The target is a PAS domain-containing protein from Hypericibacter.

Target sequence: MSVALPSVAPAVAMFQETDIRDPRLKALHAYWKGKAGARRMPARRDLDPIEMKEWLGNLVLVEFPTGRFIEFRYRLEGTRIEEFYGHDARRTGRGVEAMTADSERKAVLPQWEIVFDEGRPAYYESDILSSEGKLARQAKLLLPLSDDGEHVNMILGAIYFRPRLELQR

Starting nanobody binder, numbered sequentially along its chain: QVQLQESGGGLVQPGGSLRLSCAASGSISSNYFMGWYRQAPGKQREPVAISYTVGNLEYAEPVKGRFTISRDNAQNKVYLQMNSLKPEDTAVYYCWLFNVGDWDESWGQGTQVTVSS

Predicted complex (target, then binder):
Amino acid sequence: MSVALPSVAPAVAMFQETDIRDPRLKALHAYWKGKAGARRMPARRDLDPIEMKEWLGNLVLVEFPTGRFIEFRYRLEGTRIEEFYGHDARRTGRGVEAMTADSERKAVLPQWEIVFDEGRPAYYESDILSSEGKLARQAKLLLPLSDDGEHVNMILGAIYFRPRLELQR
Amino acid sequence: QVQLQESGGGLVQPGGSLRLSCAASGSISSNYFMGWYRQAPGKQREPVAISYTVGNLEYAEPVKGRFTISRDNAQNKVYLQMNSLKPEDTAVYYCWLFNVGDWDESWGQGTQVTVSS
């Protein structure tokens, strides 16, 4: 009988947009803001995956087809994220049911819902266990997208992980 | 909507070679990434070789120098030449296409590669 390693759901720290600590995420935030121009949010069509290829394996894209949060559905989940969490099945095309653990849903969905409701970026850090049980620092940036400049219809996320012991914090 | 069909998998001895092909059909934009992922038993699917644009290629570290990806844009095909094969290369290999304009992924059904004495 095998035992899956438990997932840790530590306290999540939310930071101001100006305090993004991970340099890769800081660069992504600047890219997103540049594409928005004078608008509050860019549309998905303003983003170019060729320009974004260095982030691609760490991206997650979620859509809300008619603009309702309950329609949360993965469009893309980067392989570096899948590898870290050890997801049994690909999440692309699936909704909140892809988060099979109650603790994951309770920790994760509020982070997305804040961005969906406010139409503003959010940056989160937390300690998390990998699928192999190793402690790491997770840095997550969530960036809203809108086709009409008012209603969020997609959220572009990016997640990076660093070994916790190396941080010595 | 894009459909992908792989071929070229099989059983090969260590040190041998195989060439995988993948043909894309359907509604293919002028800008797309194509490549190969693999999944060994009990492991997650991982990237092997990706062609982002002409001349912009990326290889996973374990396959550098042994595998070569190439594209035939006129026929919407991608190939993976796999040389110096090792037992660790045993996996199901999936063709992957990313439609840049629509942010859509397409996956093939997979082709088994087995490297064994």

Every structure and outcome here is a computed prediction, not a laboratory measurement.

With V100W, the modelled complex seems more loosely bound than the starting design, our first baseline. Val100, in the binder's CDR3 loop, rests against target Pro49, whereas the tryptophan design cannot be placed with confidence. The large indole ring may be hard to accommodate, but there are no reliable contacts to confirm this. Valine stays.

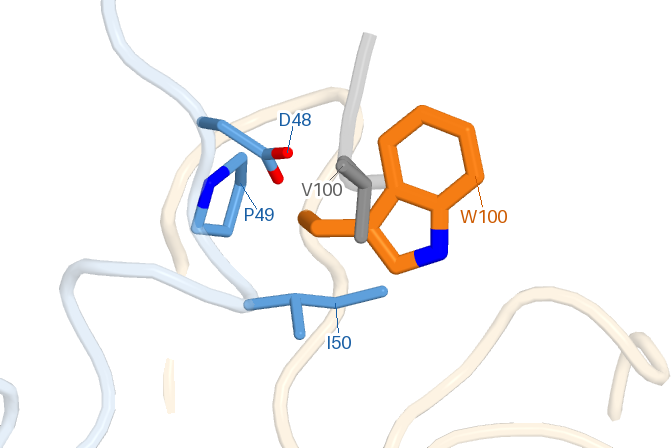
V100W near target Asp48, Pro49 and Ile50, with the old side chain in gray, the new one in orange and target residues in blue. Dashes in these pictures mark polar contacts in a single prediction; the text follows the consensus of the predictions, so the two can differ.

Predicted engagement of the target wanes sharply in the F98V design. Phe98, also in CDR3, lies against target Pro49, and with valine no dependable binding arrangement emerges. A short, branched side chain probably cannot cover the surface that the ring does, so phenylalanine is kept.

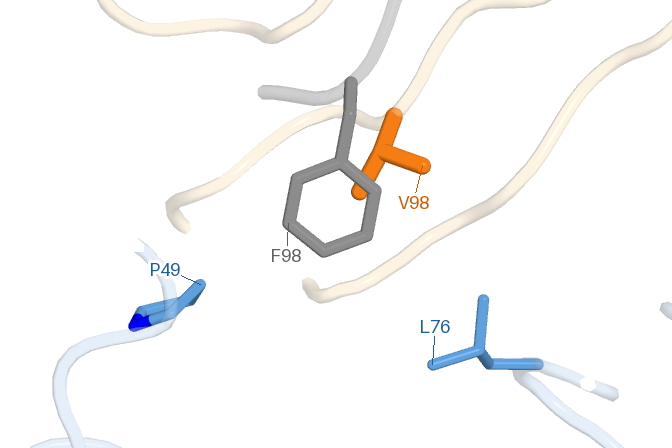
F98V beside target Pro49 and Leu76.

The substitution E105Q is a predicted improvement on the baseline. Glu105 in CDR3 only grazes target Leu76, Arg90 and Thr92, while glutamine settles against Leu76. The two side chains are similar in size, so the likely advantage is that a neutral amide costs less than a charge to place beside a hydrophobic residue. E105Q is carried forward.

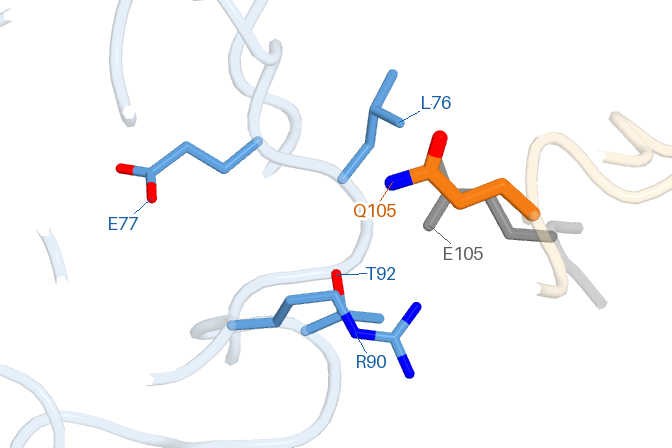
E105Q with target Leu76, Glu77, Arg90 and Thr92.

If we make N56D+G101E, binding is expected to improve. In CDR2, the hydrogen bond from Asn56 to target Lys53 becomes a salt bridge from Asp56. In CDR3, position 101 hardly reaches target Arg44 before or after. The new charge pair is a plausible explanation, but neither substitution is tested alone, so we cannot divide the credit. Both join the baseline.

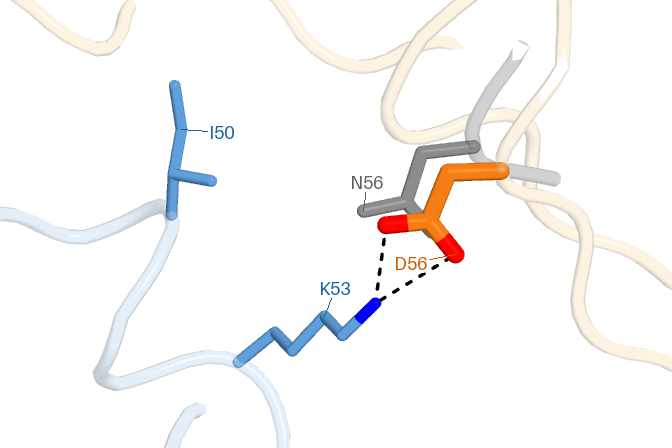
N56D next to target Ile50 and Lys53.

With D104T, the predicted complex seems more tightly bound. Asp104 in CDR3 forms a salt bridge with target Arg75 in the starting design, but has no consistent partner in the current baseline. Threonine only brushes Arg75, so the contacts do not explain the gain, though shedding an unpaired charge may help. The baseline now includes D104T.

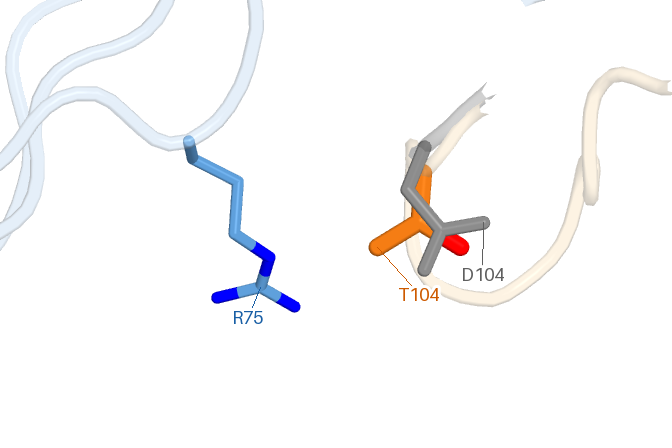
D104T near target Arg75.

Modelled engagement falls steeply with F33W. Phe33 in CDR1 sits on a hydrophobic patch made of target Pro49, Ile50 and Leu56, and tryptophan meets the same residues. The unchanged partners leave the loss unexplained, although the larger ring may fit the patch less well. Phe33 remains.

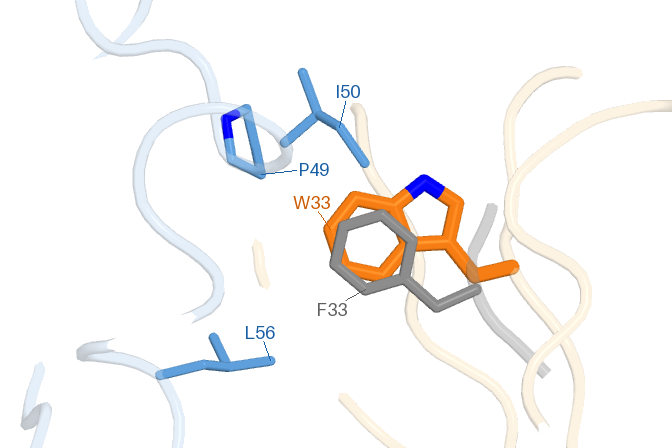
F33W against target Pro49, Ile50 and Leu56.

Q105F is a large predicted regression from the baseline. Like glutamine, phenylalanine at this CDR3 position leans on target Leu76. The binder's framework even gains interactions: Gln44 hydrogen-bonds to target Ser131 and the backbone of target Glu83, and binder Arg45 forms a salt bridge with target Glu82. These contacts do not account for the decline, and they show that added interactions need not make a better design. We keep Gln105.

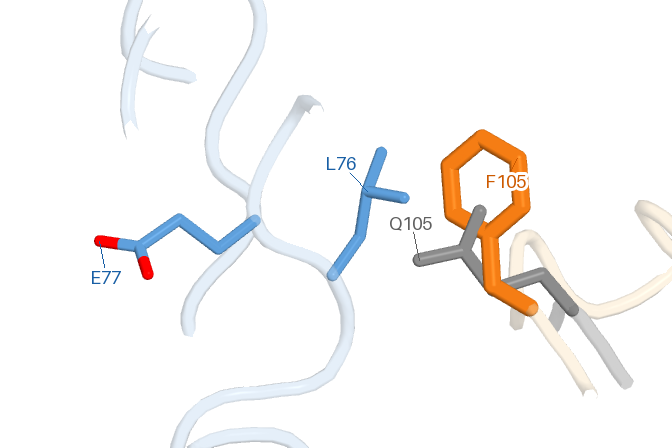
Q105F beside target Leu76 and Glu77.

Making W103Y is expected to compromise binding severely. Trp103 in CDR3 nestles among target Arg44, Leu47, Pro49, Met52 and Leu61. Tyrosine keeps most of these neighbours, but trades packing against Leu47 for a hydrogen bond to its backbone. That bond apparently cannot replace the broad nonpolar surface of the indole, and tryptophan is retained.

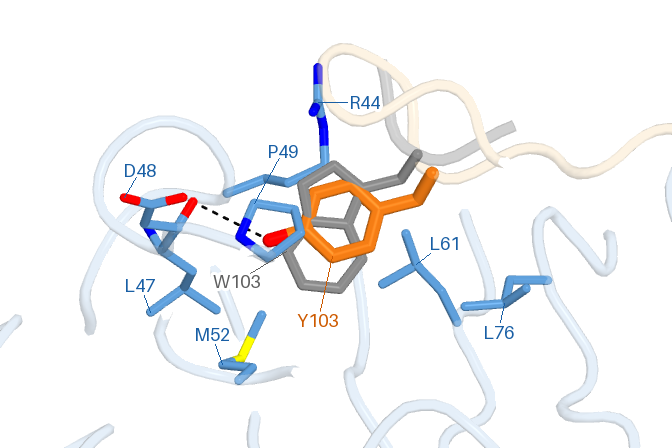
W103Y among target Arg44, Leu47, Pro49, Met52, Leu61 and their neighbours.

With E101W+Q105L, the computed complex seems far more loosely bound. Both CDR3 positions keep their contacts: a backbone hydrogen bond from 101 to target Arg44, and packing of 105 against target Leu76. The result echoes Q105F and may mean that position 105 disfavors purely hydrophobic side chains, but Trp101 could also be responsible. Neither substitution is kept.

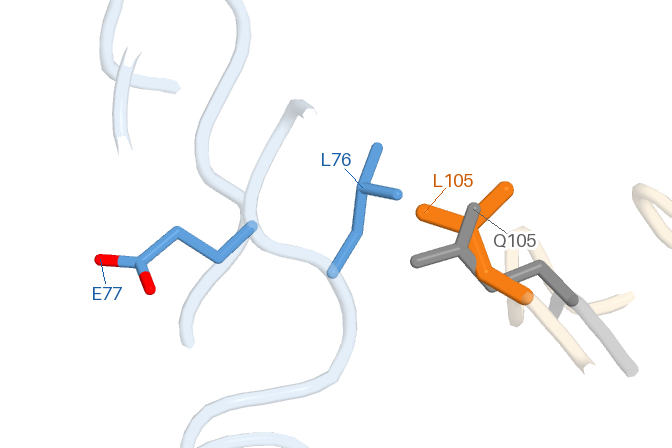
Q105L beside target Leu76 and Glu77.

Predicted engagement persists about unchanged in the Y52W design. Tyr52 in CDR2 lies along target Lys53, and tryptophan keeps that contact while extending to target Leu56. Meanwhile, the binder's framework residues Tyr37 and Trp107 lose contact with target Thr79. The local gain and the losses elsewhere may cancel, and the baseline stands.

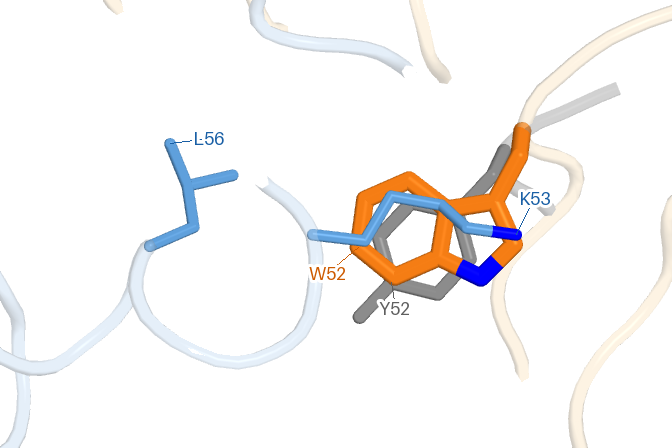
Y52W with target Lys53 and Leu56.

D56W is a predicted step down from the baseline. The salt bridge from CDR2 to target Lys53 gives way to tryptophan packing against target Ile50 and Lys53, and binder Glu58 pairs with the lysine instead. Since the lysine still has a charged partner, the cost may lie partly in the bulk of the indole. Asp56 stays.

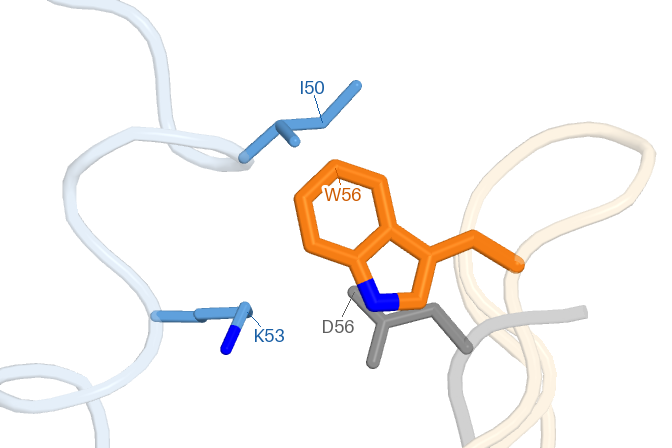
D56W next to target Ile50 and Lys53.

If we make F98Y, binding is expected to suffer greatly. In this baseline, binder Phe98 contacts target Pro49, Leu56 and Leu76, and tyrosine does too. The only chemical difference is a hydroxyl, which is probably costly to bury among nonpolar side chains that cannot hydrogen-bond to it. The substitution is dropped.

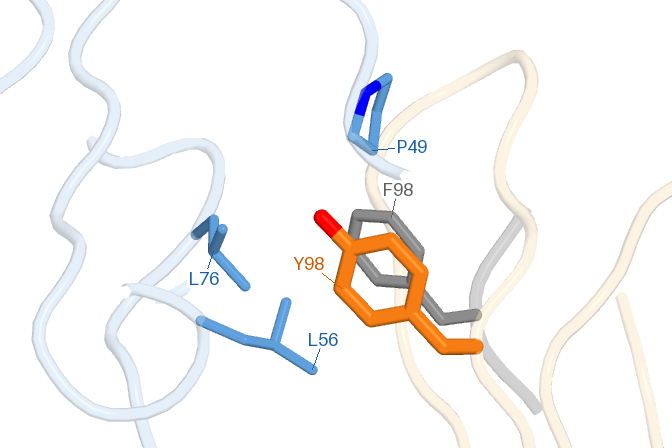
F98Y among target Pro49, Leu56 and Leu76.

With F98L, the modelled complex seems much more loosely bound. Leucine keeps target Leu56 but loses Pro49 and Leu76, and a new contact from binder Trp103 to target Leu76 does not make up the difference. Taken with valine and tyrosine, this suggests that position 98 needs both the reach of a ring and a nonpolar tip. Phe98 is retained.

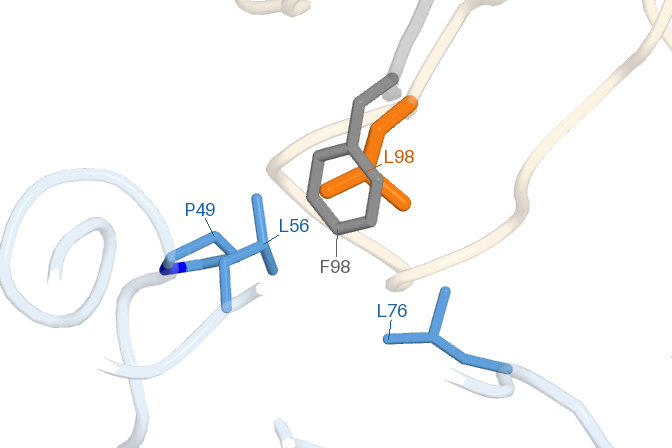
F98L among target Pro49, Leu56 and Leu76.

Computed engagement weakens greatly with Y52E. The CDR2 ring lying along target Lys53 is replaced by a salt bridge to it, and binder Glu58 also pairs with that lysine. Remember that lysine has a long hydrocarbon stem as well as a charge. Uncovering that stem, or crowding acidic groups near binder Asp56, may outweigh the new attraction. Tyr52 stays.

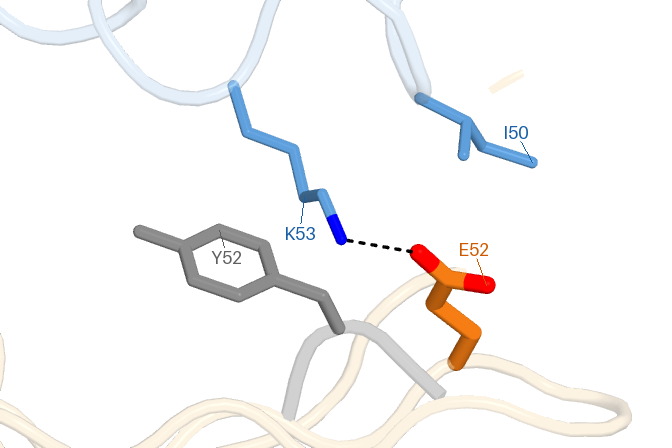
Y52E near target Ile50 and Lys53.

D56Y brings essentially no predicted change from the baseline. Tyrosine rests against target Lys53, binder Glu58 takes over the salt bridge, and binder Tyr37 loses contact with target Thr79. A charge at position 56 therefore seems dispensable, and tyrosine may fit where the larger tryptophan does less well. With nothing gained, we keep Asp56.

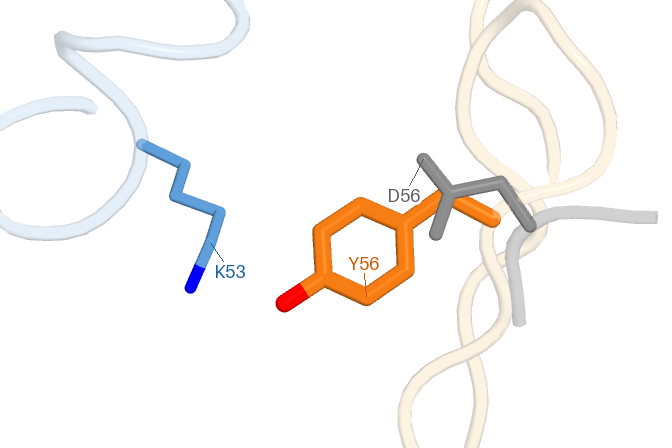
D56Y beside target Lys53, with the old binder laid onto the new pose.

Making F33W+Y52F is expected to weaken binding substantially. In CDR1, Trp33 contacts target Pro49 and Ile50 but loses Leu56. In CDR2, Phe52 keeps target Lys53 and adds Ile50. Because F33W alone gives a large decline, it is the likelier cause, and Y52F does not rescue it. The pair is set aside.

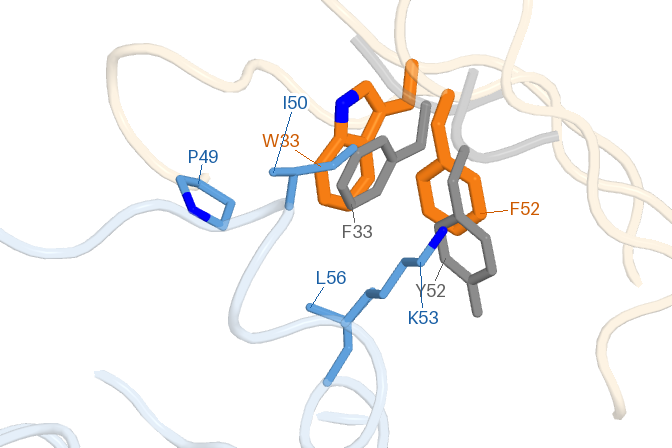
F33W+Y52F with target Pro49, Ile50, Lys53 and Leu56.

With E101D+D102Y, the predicted complex seems about as tightly bound as the baseline. These CDR3 positions keep their backbone hydrogen bonds, 101 to target Arg44 and 102 to target Arg75. Main-chain interactions can survive a change of side chain, which probably explains the tolerance. The baseline is unchanged.

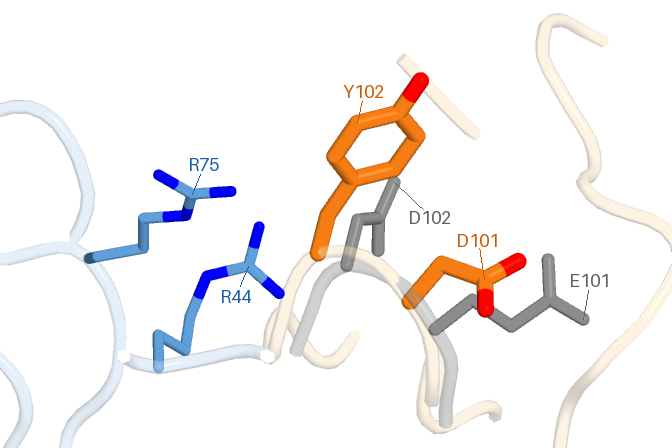
E101D+D102Y near target Arg44 and Arg75.

Modelled engagement holds roughly steady in the Y52F+V100L design. Binder Phe52 lies along target Lys53 as tyrosine does, suggesting that the hydroxyl matters little, and binder Glu58 gains a salt bridge to that lysine. In CDR3, Leu100 keeps target Pro49 and also reaches Ile50. The added contacts bring no clear benefit, although opposing effects could be hidden within the pair. Neither substitution is adopted.

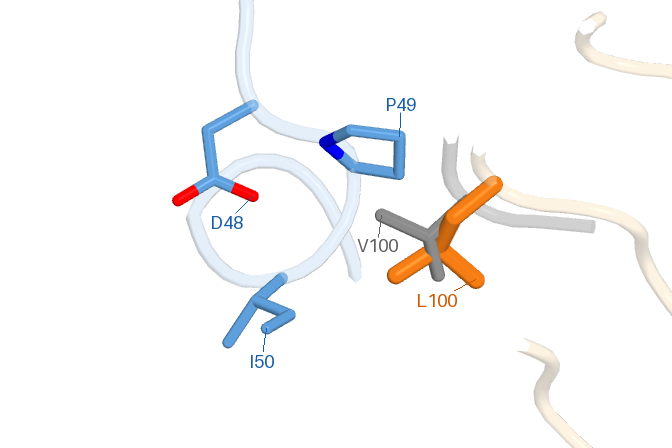
V100L near target Asp48, Pro49 and Ile50.

The best design overall is N56D+G101E+D104T+E105Q. It is predicted to bind far better than the starting nanobody, with moderate confidence in the modelled interface.

Final sequence: QVQLQESGGGLVQPGGSLRLSCAASGSISSNYFMGWYRQAPGKQREPVAISYTVGDLEYAEPVKGRFTISRDNAQNKVYLQMNSLKPEDTAVYYCWLFNVEDWTQSWGQGTQVTVSS

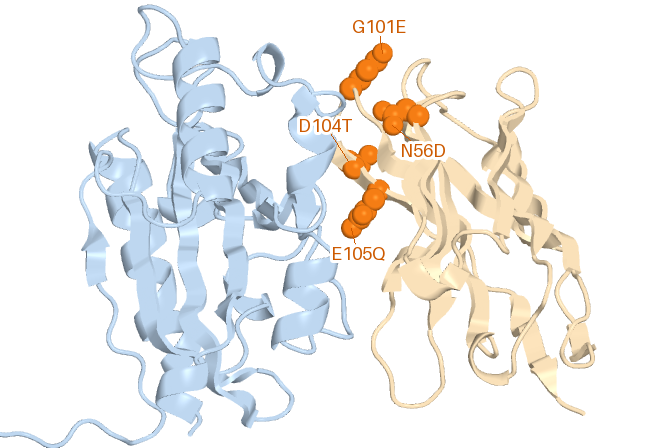
The whole final complex, with the target in pale blue, the binder in pale orange and the side chains of N56D+G101E+D104T+E105Q as orange spheres.

For this target, the predictions favor closely fitted aromatic side chains on the hydrophobic surface around its Pro49. Binder Phe33, Phe98 and Trp103 carry this part of the interface, and every replacement tried, even by another aromatic residue, is strongly disfavored. Beside them, binder position 100 suits a modest aliphatic side chain: valine, or leucine when paired with Y52F. Further support comes from binder Trp96 on target Leu56, binder Tyr37 and Trp107 on target Thr79, and binder Gln44 on target Glu83, though these positions are untested.

At target Lys53, the predictions favor an aromatic ring at binder position 52, with aspartate or tyrosine at 56. Along CDR3, positions 101 and 102 make backbone hydrogen bonds and tolerate some variation, while 104 and 105 do best with the neutral polar residues threonine and glutamine. The choices to avoid in the binder are tryptophan at 33, 56 or 100, a smaller or hydroxyl-bearing residue at 98, tyrosine at 103, glutamate at 52, and phenylalanine or possibly leucine at 105.